Scientist: The target is a DinB family protein from Paenibacillus: MSAELEPLLVVFKEWVEFARSLQEQSEDIWNSSLEEGKWTIKDIVCHIMLWDKYFYEEAVHKMATGQPVALELGDFDEFNKQAMVYAKTISIQELVDKAVFYREAIISDIRTMPAHVIEQNSKDPSNKFNLTEYLHDFIWHDQHHINPIKDFLN

The starting minibinder is: MADFKDLSPEEQEKFLEELKEYHEKLDKLFSQFIKDLKKEVEEAKKAGDPEEVDYAEIRLRNAEFVAEKTMRNLEGKIFMYSIFVADNNQ

All structures and binding outcomes here are computed predictions, not measurements.

The first trial changes the binder's asparagine 73 to arginine, in helix 2, where the asparagine has no lasting contact with the target. What happens?

Colleague: It scores above the starting design and becomes the current lead. Arg73 forms a salt bridge with target Glu133, probably because its long, positive side chain reaches a carboxylate that asparagine cannot.

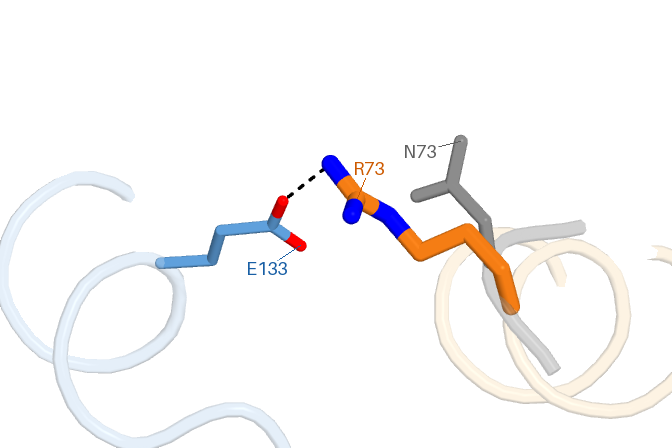
Asparagine 73 to arginine beside target Glu133, with the old side chain gray, the new one orange and the target blue. In every panel, a dashed line is a polar contact in that particular model; the text follows the consensus of the predictions, so the two can differ.

Scientist: Next come lysine 5 to glutamate and aspartate 87 to glutamine. Lys5, in a loop, pairs with target Asp137 and rests on Trp140. Asp87, in helix 2, hydrogen-bonds to target His47, His141 and His145.

Colleague: The pair scores far below the current lead, and the model cannot place the binder reliably. Reversing a charge near target Asp137 could hurt, as could taking a carboxylate from the histidines.

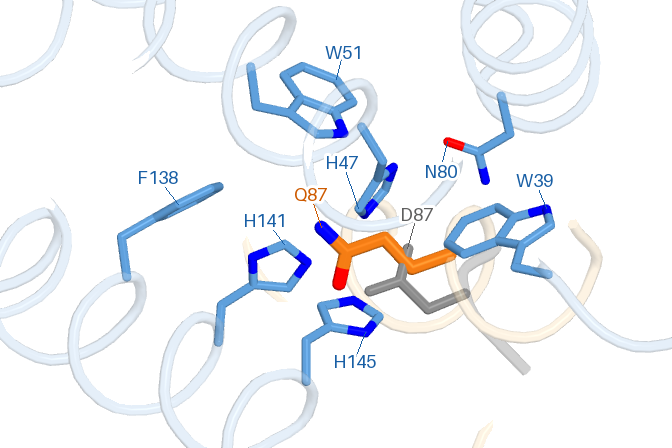
Aspartate 87 to glutamine, overlaid on the earlier pose, near target His47, His141 and His145.

Scientist: What about arginine 73 to leucine with glutamate 75 to lysine? These helix 2 residues form salt bridges with target Glu133 and Lys128, respectively.

Colleague: That design is less likely to bind, by the model, and its pose is uncertain. Presumably both charge pairs are lost, though their effects cannot be separated.

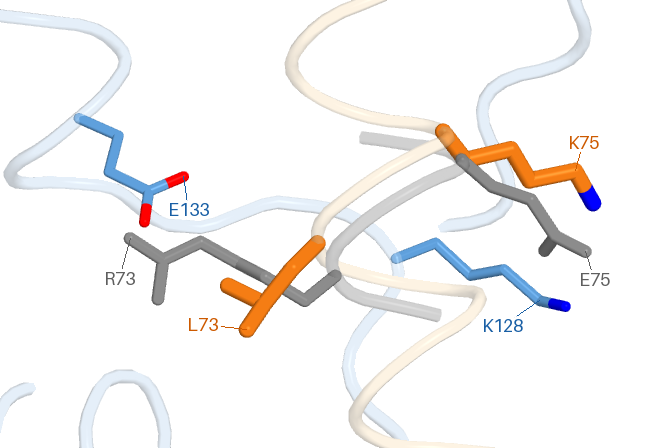
Arginine 73 to leucine and glutamate 75 to lysine, with target Lys128 and Glu133.

Scientist: Also in helix 2, take lysine 77 to arginine and asparagine 89 to arginine. Lys77 grazes target Glu133, and Asn89 hydrogen-bonds to target Asp77.

Colleague: This comes out ahead in the prediction, and both substitutions stay. Arg77 forms salt bridges with target Glu133 and Asp137, and Arg89 with target Asp77. Arginine's broad, charged tip seems suited to these acidic spots, though either change could supply the gain.

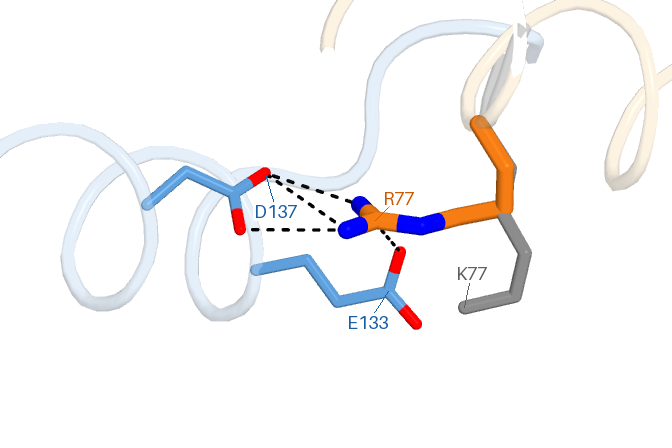
Lysine 77 to arginine, with target Glu133 and Asp137.

Scientist: Now glutamine 12 to arginine and tyrosine 22 to phenylalanine in helix 1, plus glutamate 68 to asparagine and lysine 69 to histidine in helix 2. The first two have no stable target contacts. Glu68 lies against target Pro125 and Ser126, and Lys69 against Pro125.

Colleague: Together they score above the current lead and replace it. Arg12 reaches target Trp140, His69 keeps the Pro125 contact, Asn68 only brushes Ser126, and Phe22 stays uninvolved. Arginine against an aromatic ring may help, but this trial does not isolate it.

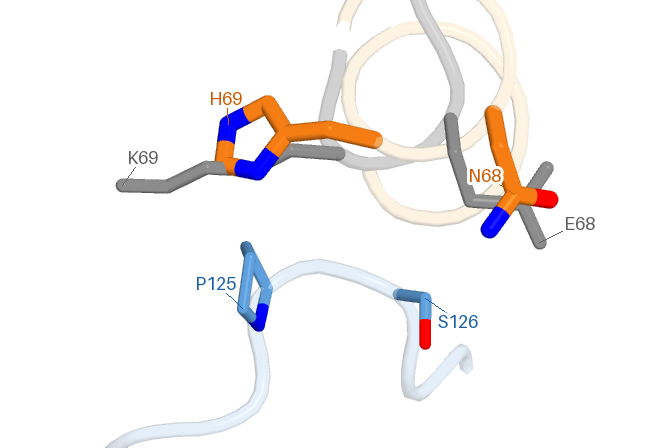
Glutamate 68 to asparagine and lysine 69 to histidine, with target Pro125 and Ser126.

Scientist: And phenylalanine 65 to leucine? This helix 2 ring just skims target Pro125.

Colleague: It comes out behind in the prediction. Leu65 has no persistent target contact. So faint a contact explains little, though the ring might also support the binder's fold.

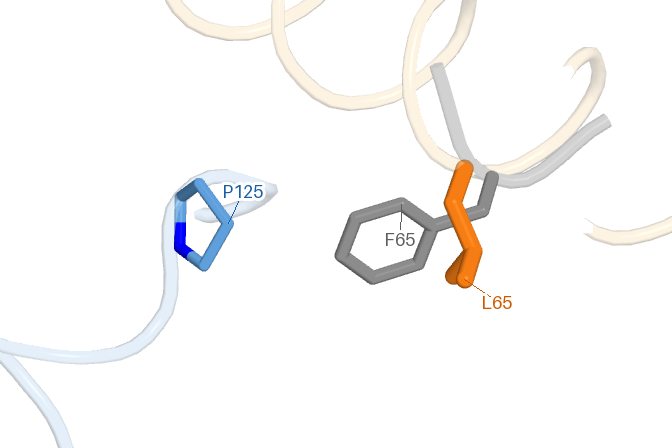
Phenylalanine 65 to leucine, near target Pro125.

Scientist: How about arginine 77 to alanine with aspartate 87 to histidine? Arg77 pairs with target Glu133 and Asp137, while Asp87 bonds to the target's histidine cluster.

Colleague: By the model, binding is much less likely. Ala77 loses the salt bridges. His87 hydrogen-bonds to target His47 and His145 but not His141, and nearby packing shifts. Both losses plausibly contribute.

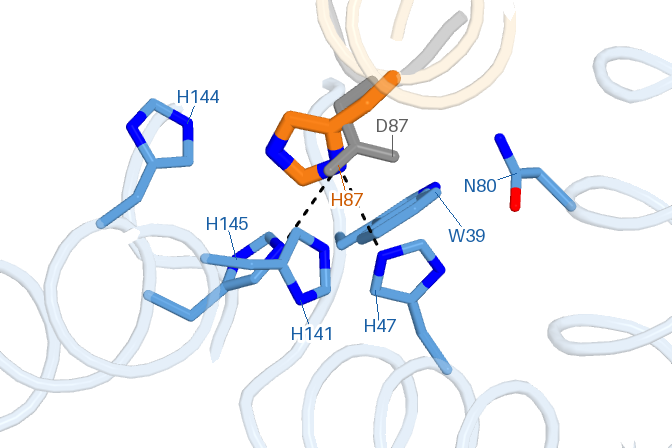
Aspartate 87 to histidine, among target His47, His141 and His145.

Scientist: Then methionine 80 to tryptophan, in helix 2. Met80 nestles against target Phe55, Phe129 and Tyr134.

Colleague: That scores below the current lead. Trp80 keeps those partners, adds target Phe138 and hydrogen-bonds to the backbone of Lys128. The contacts do not explain the drop, but perhaps flexible methionine fits this aromatic pocket with less strain.

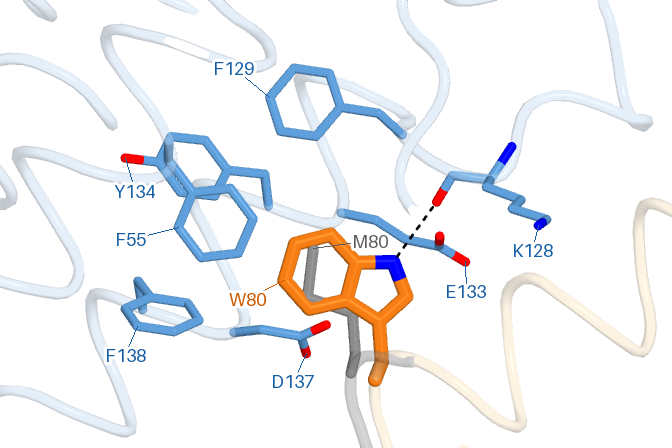
Methionine 80 to tryptophan, with target Phe55, Lys128, Phe129, Tyr134 and Phe138.

Scientist: What does lysine 5 to serine do? At this point Lys5 leans on target Trp140.

Colleague: The prediction puts it behind. Ser5 still touches that tryptophan, so the cause is unclear. Lysine's length or charge may suit the ring better.

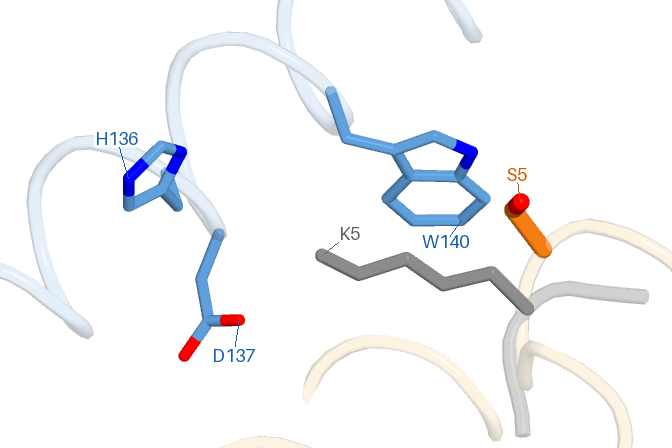
Lysine 5 to serine, near target His136, Asp137 and Trp140.

Scientist: Next is phenylalanine 84 to proline, within helix 2. Phe84 contacts target Asp137, Phe138, Trp140 and His141.

Colleague: It is more likely to bind, by the model, and becomes the current lead. Pro84 touches only target Trp140, but binder Phe79 gains target Trp51, and binder Met80 trades Phe129 for Asp137 and Phe138. Binder Arg89 loses some packing against target Asp77. Proline usually disrupts helices, yet here its compact ring or a local bend may let its neighbours settle in.

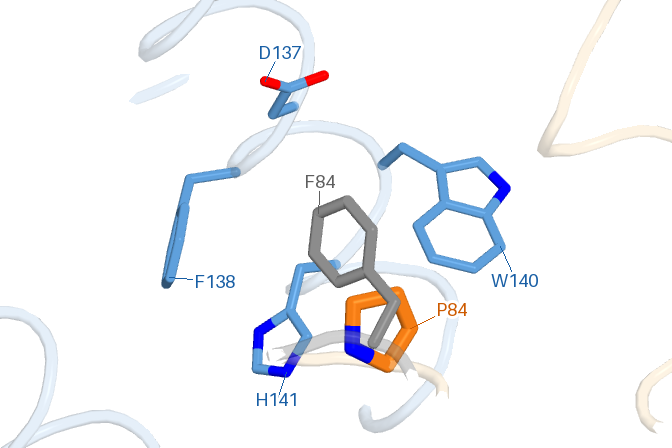
Phenylalanine 84 to proline, with target Asp137, Phe138, Trp140 and His141.

Scientist: And arginine 73 to lysine? Arg73 now rests on target Pro125 besides pairing with Glu133.

Colleague: The two score about level, so arginine stays. Lys73 keeps the bridge to target Glu133, although binder Glu75 loses its bridge to target Lys128. Positive charge appears to be the main need at position 73.

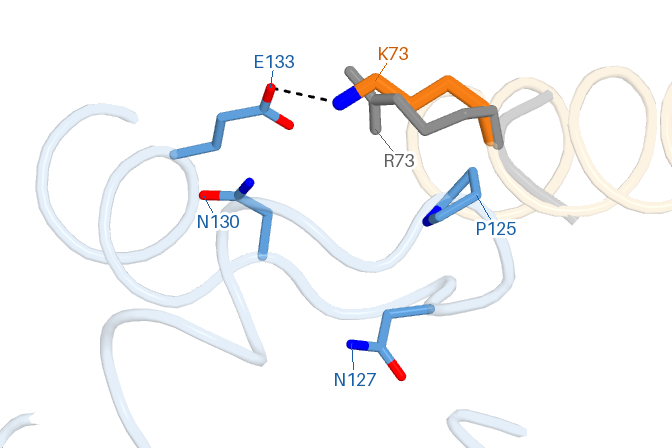
Arginine 73 to lysine, with target Pro125 and Glu133.

Scientist: This trial combines lysine 5 to arginine, arginine 12 to tyrosine, serine 82 to threonine and aspartate 87 to phenylalanine. Lys5 and Arg12 touch target Trp140, and Ser82, in helix 2, touches target Phe76. Asp87 lies against target Trp39 and bonds to Asn80 and the histidines.

Colleague: It comes out far behind in the prediction. Arg5 and Thr82 keep their partners, Tyr12 leaves target Trp140, and binder Phe79 and Ile83 lose some packing. Phe87 sits against target Trp39, His47, His144 and His145 without hydrogen bonds, a likely cost among several.

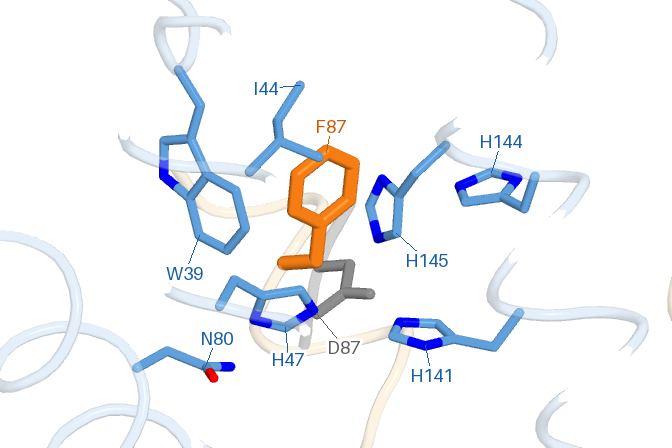
Aspartate 87 to phenylalanine, with target Trp39, His47, His144 and His145.

Scientist: What about aspartate 87 to glutamate alone, starting from those same bonds to target Asn80 and the histidines?

Colleague: It scores far below the current lead. Glu87 still bonds to the histidines but not to Asn80, and binder Ile83 loses target His141. With charge unchanged, the extra length probably upsets a closely fitted polar site.

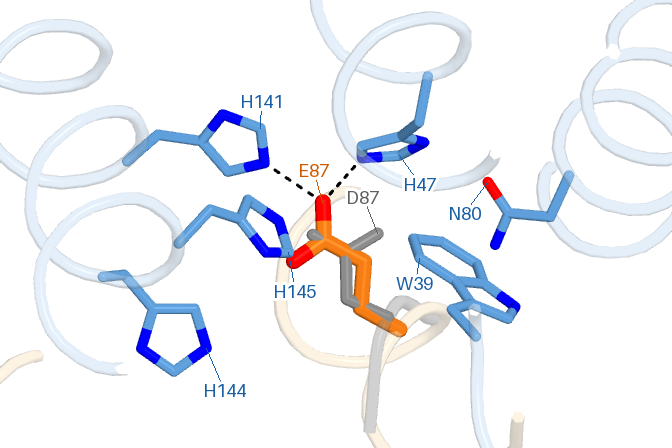
Aspartate 87 to glutamate, with target His47, Asn80, His141 and His145.

Scientist: Now lysine 5 to alanine, histidine 69 to phenylalanine, arginine 73 to histidine and glycine 76 to tyrosine. On the target, Lys5 meets Trp140, His69 meets Pro125 and Ser126, and Arg73 meets Pro125 and Glu133. Gly76, in helix 2, scarcely reaches target Lys128.

Colleague: The model finds this much less likely to bind and settles on no dependable pose. Tyrosine may not fit where glycine sits, and the salt bridge at 73 is probably lost, but neither is tested alone.

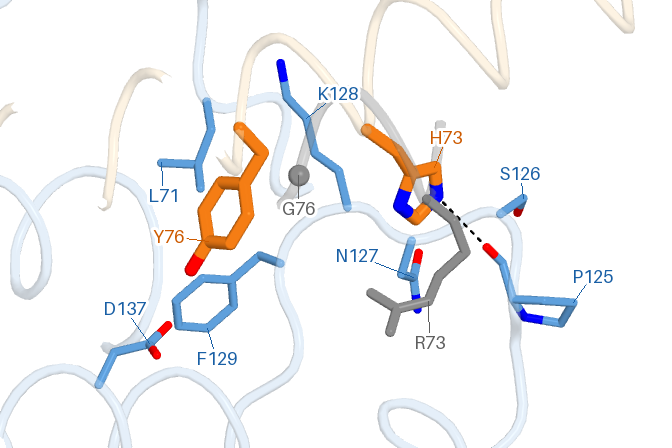
Glycine 76 to tyrosine and arginine 73 to histidine, near target Pro125, Lys128 and Phe129.

Scientist: How does proline 84 to leucine fare? Pro84 touches just target Trp140.

Colleague: It falls far behind in the prediction. Leu84 keeps that contact, but binder Arg12, His69 and Ile83 lose target Trp140, Ser126 and His141, respectively. Such scattered losses suggest that proline influences how the whole binder sits.

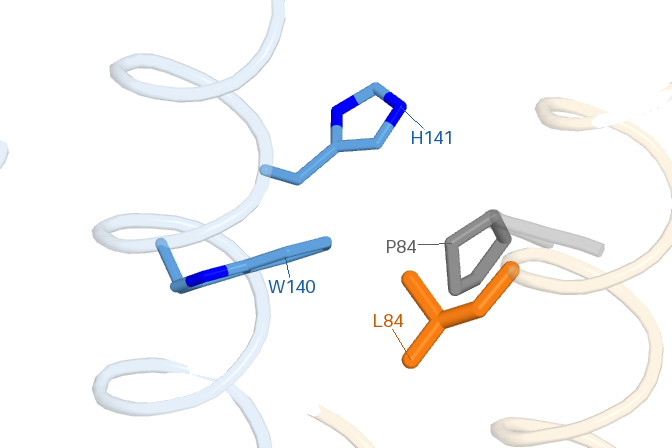
Proline 84 to leucine, with target Trp140 and His141.

Scientist: Along helix 2, take asparagine 68 to serine, serine 82 to glutamine, asparagine 88 to serine and arginine 89 to lysine. Asn68 and Asn88 brush target Ser126 and His144, respectively. Ser82 touches target Phe76, and Arg89 pairs with target Asp77.

Colleague: This set scores far below the current lead. Gln82 and Lys89 keep their partners, while neither new serine holds a contact. Binder Ile83 and Asp87 lose target His141 and Trp39, so the helix end may be displaced, though no single substitution can be blamed.

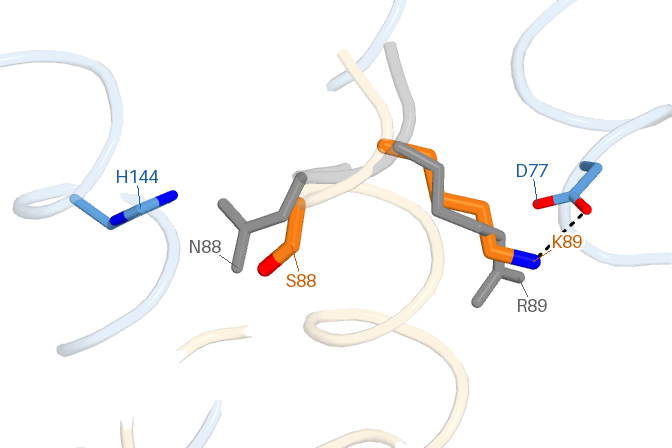
Arginine 89 to lysine and asparagine 88 to serine, with target Asp77 and His144.

Scientist: Then come alanine 2 to valine, arginine 12 to lysine, lysine 39 to glutamate and proline 84 to phenylalanine. Ala2, in a loop, and Lys39, in helix 1, have no regular target partners. Arg12 and Pro84 both touch target Trp140.

Colleague: Binding is less likely, by the model. Val2, Lys12 and Glu39 hold no target contacts. Phe84 regains target Asp137 and His141, while binder Phe79 and Met80 lose the packing that arrived with proline. That fits a preference for proline, although losing Arg12 may also matter.

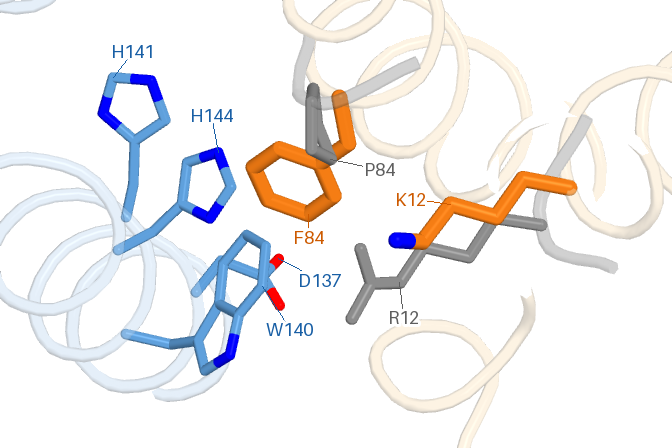
Proline 84 to phenylalanine and arginine 12 to lysine, with target Asp137, Trp140 and His141.

Scientist: And phenylalanine 79 to tryptophan? Phe79, in helix 2, sits among target Trp51, Tyr54, Phe55, Leu71, Glu72, Leu73 and Phe76.

Colleague: It comes out far behind in the prediction, with no trustworthy placement. This mostly hydrophobic pocket probably lacks room for the larger ring.

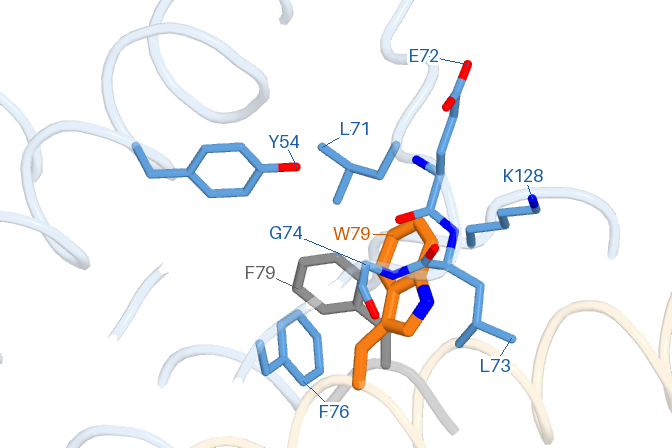
Phenylalanine 79 to tryptophan, with target Tyr54, Leu71, Leu73 and Phe76.

Scientist: Which design is best overall?

Colleague: The current lead, which scores far above the start. It carries Arg12, Phe22, Asn68, His69, Arg73, Arg77, Pro84 and Arg89: MADFKDLSPEEREKFLEELKEFHEKLDKLFSQFIKDLKKEVEEAKKAGDPEEVDYAEIRLRNAEFVANHTMRRLEGRIFMYSIPVADNRQ

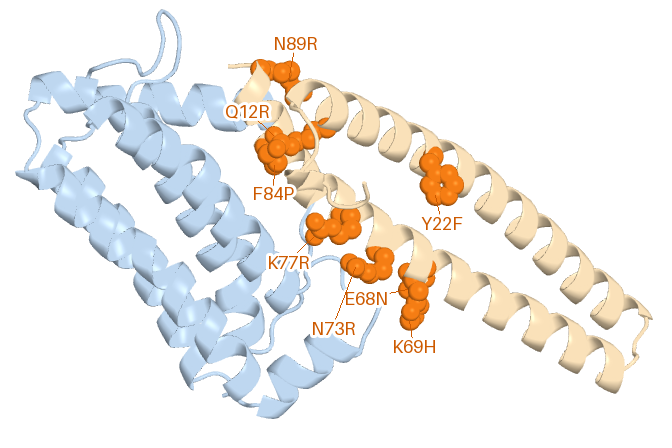
The final complex, with the target pale blue, the binder pale orange and side chains that differ from the start as orange spheres.

Scientist: So what does this target want from a binder?

Colleague: The predictions favor a helix that presents hydrophobic Phe79, Met80 and Ile83 to the aromatic surface around target Trp51, Phe55, Phe76 and Phe138, with proline at binder position 84. At 87 they favor aspartate, whose short carboxylate side chain meets target His47, Asn80, His141 and His145.

Around that core, they favor complementary charges: arginine or lysine at 73 for target Glu133 and, on evidence from combined substitutions, Arg77 for target Glu133 and Asp137, Arg89 for target Asp77, and Glu75 for target Lys128. Long, positive side chains at binder positions 5 and 12 appear to suit target Trp140.

They disfavor tryptophan at binder position 79 or 80, leucine at 65 or 84, serine at 5, and even the conservative change to glutamate at 87. In this model, a close fit seems to count for more than added contact.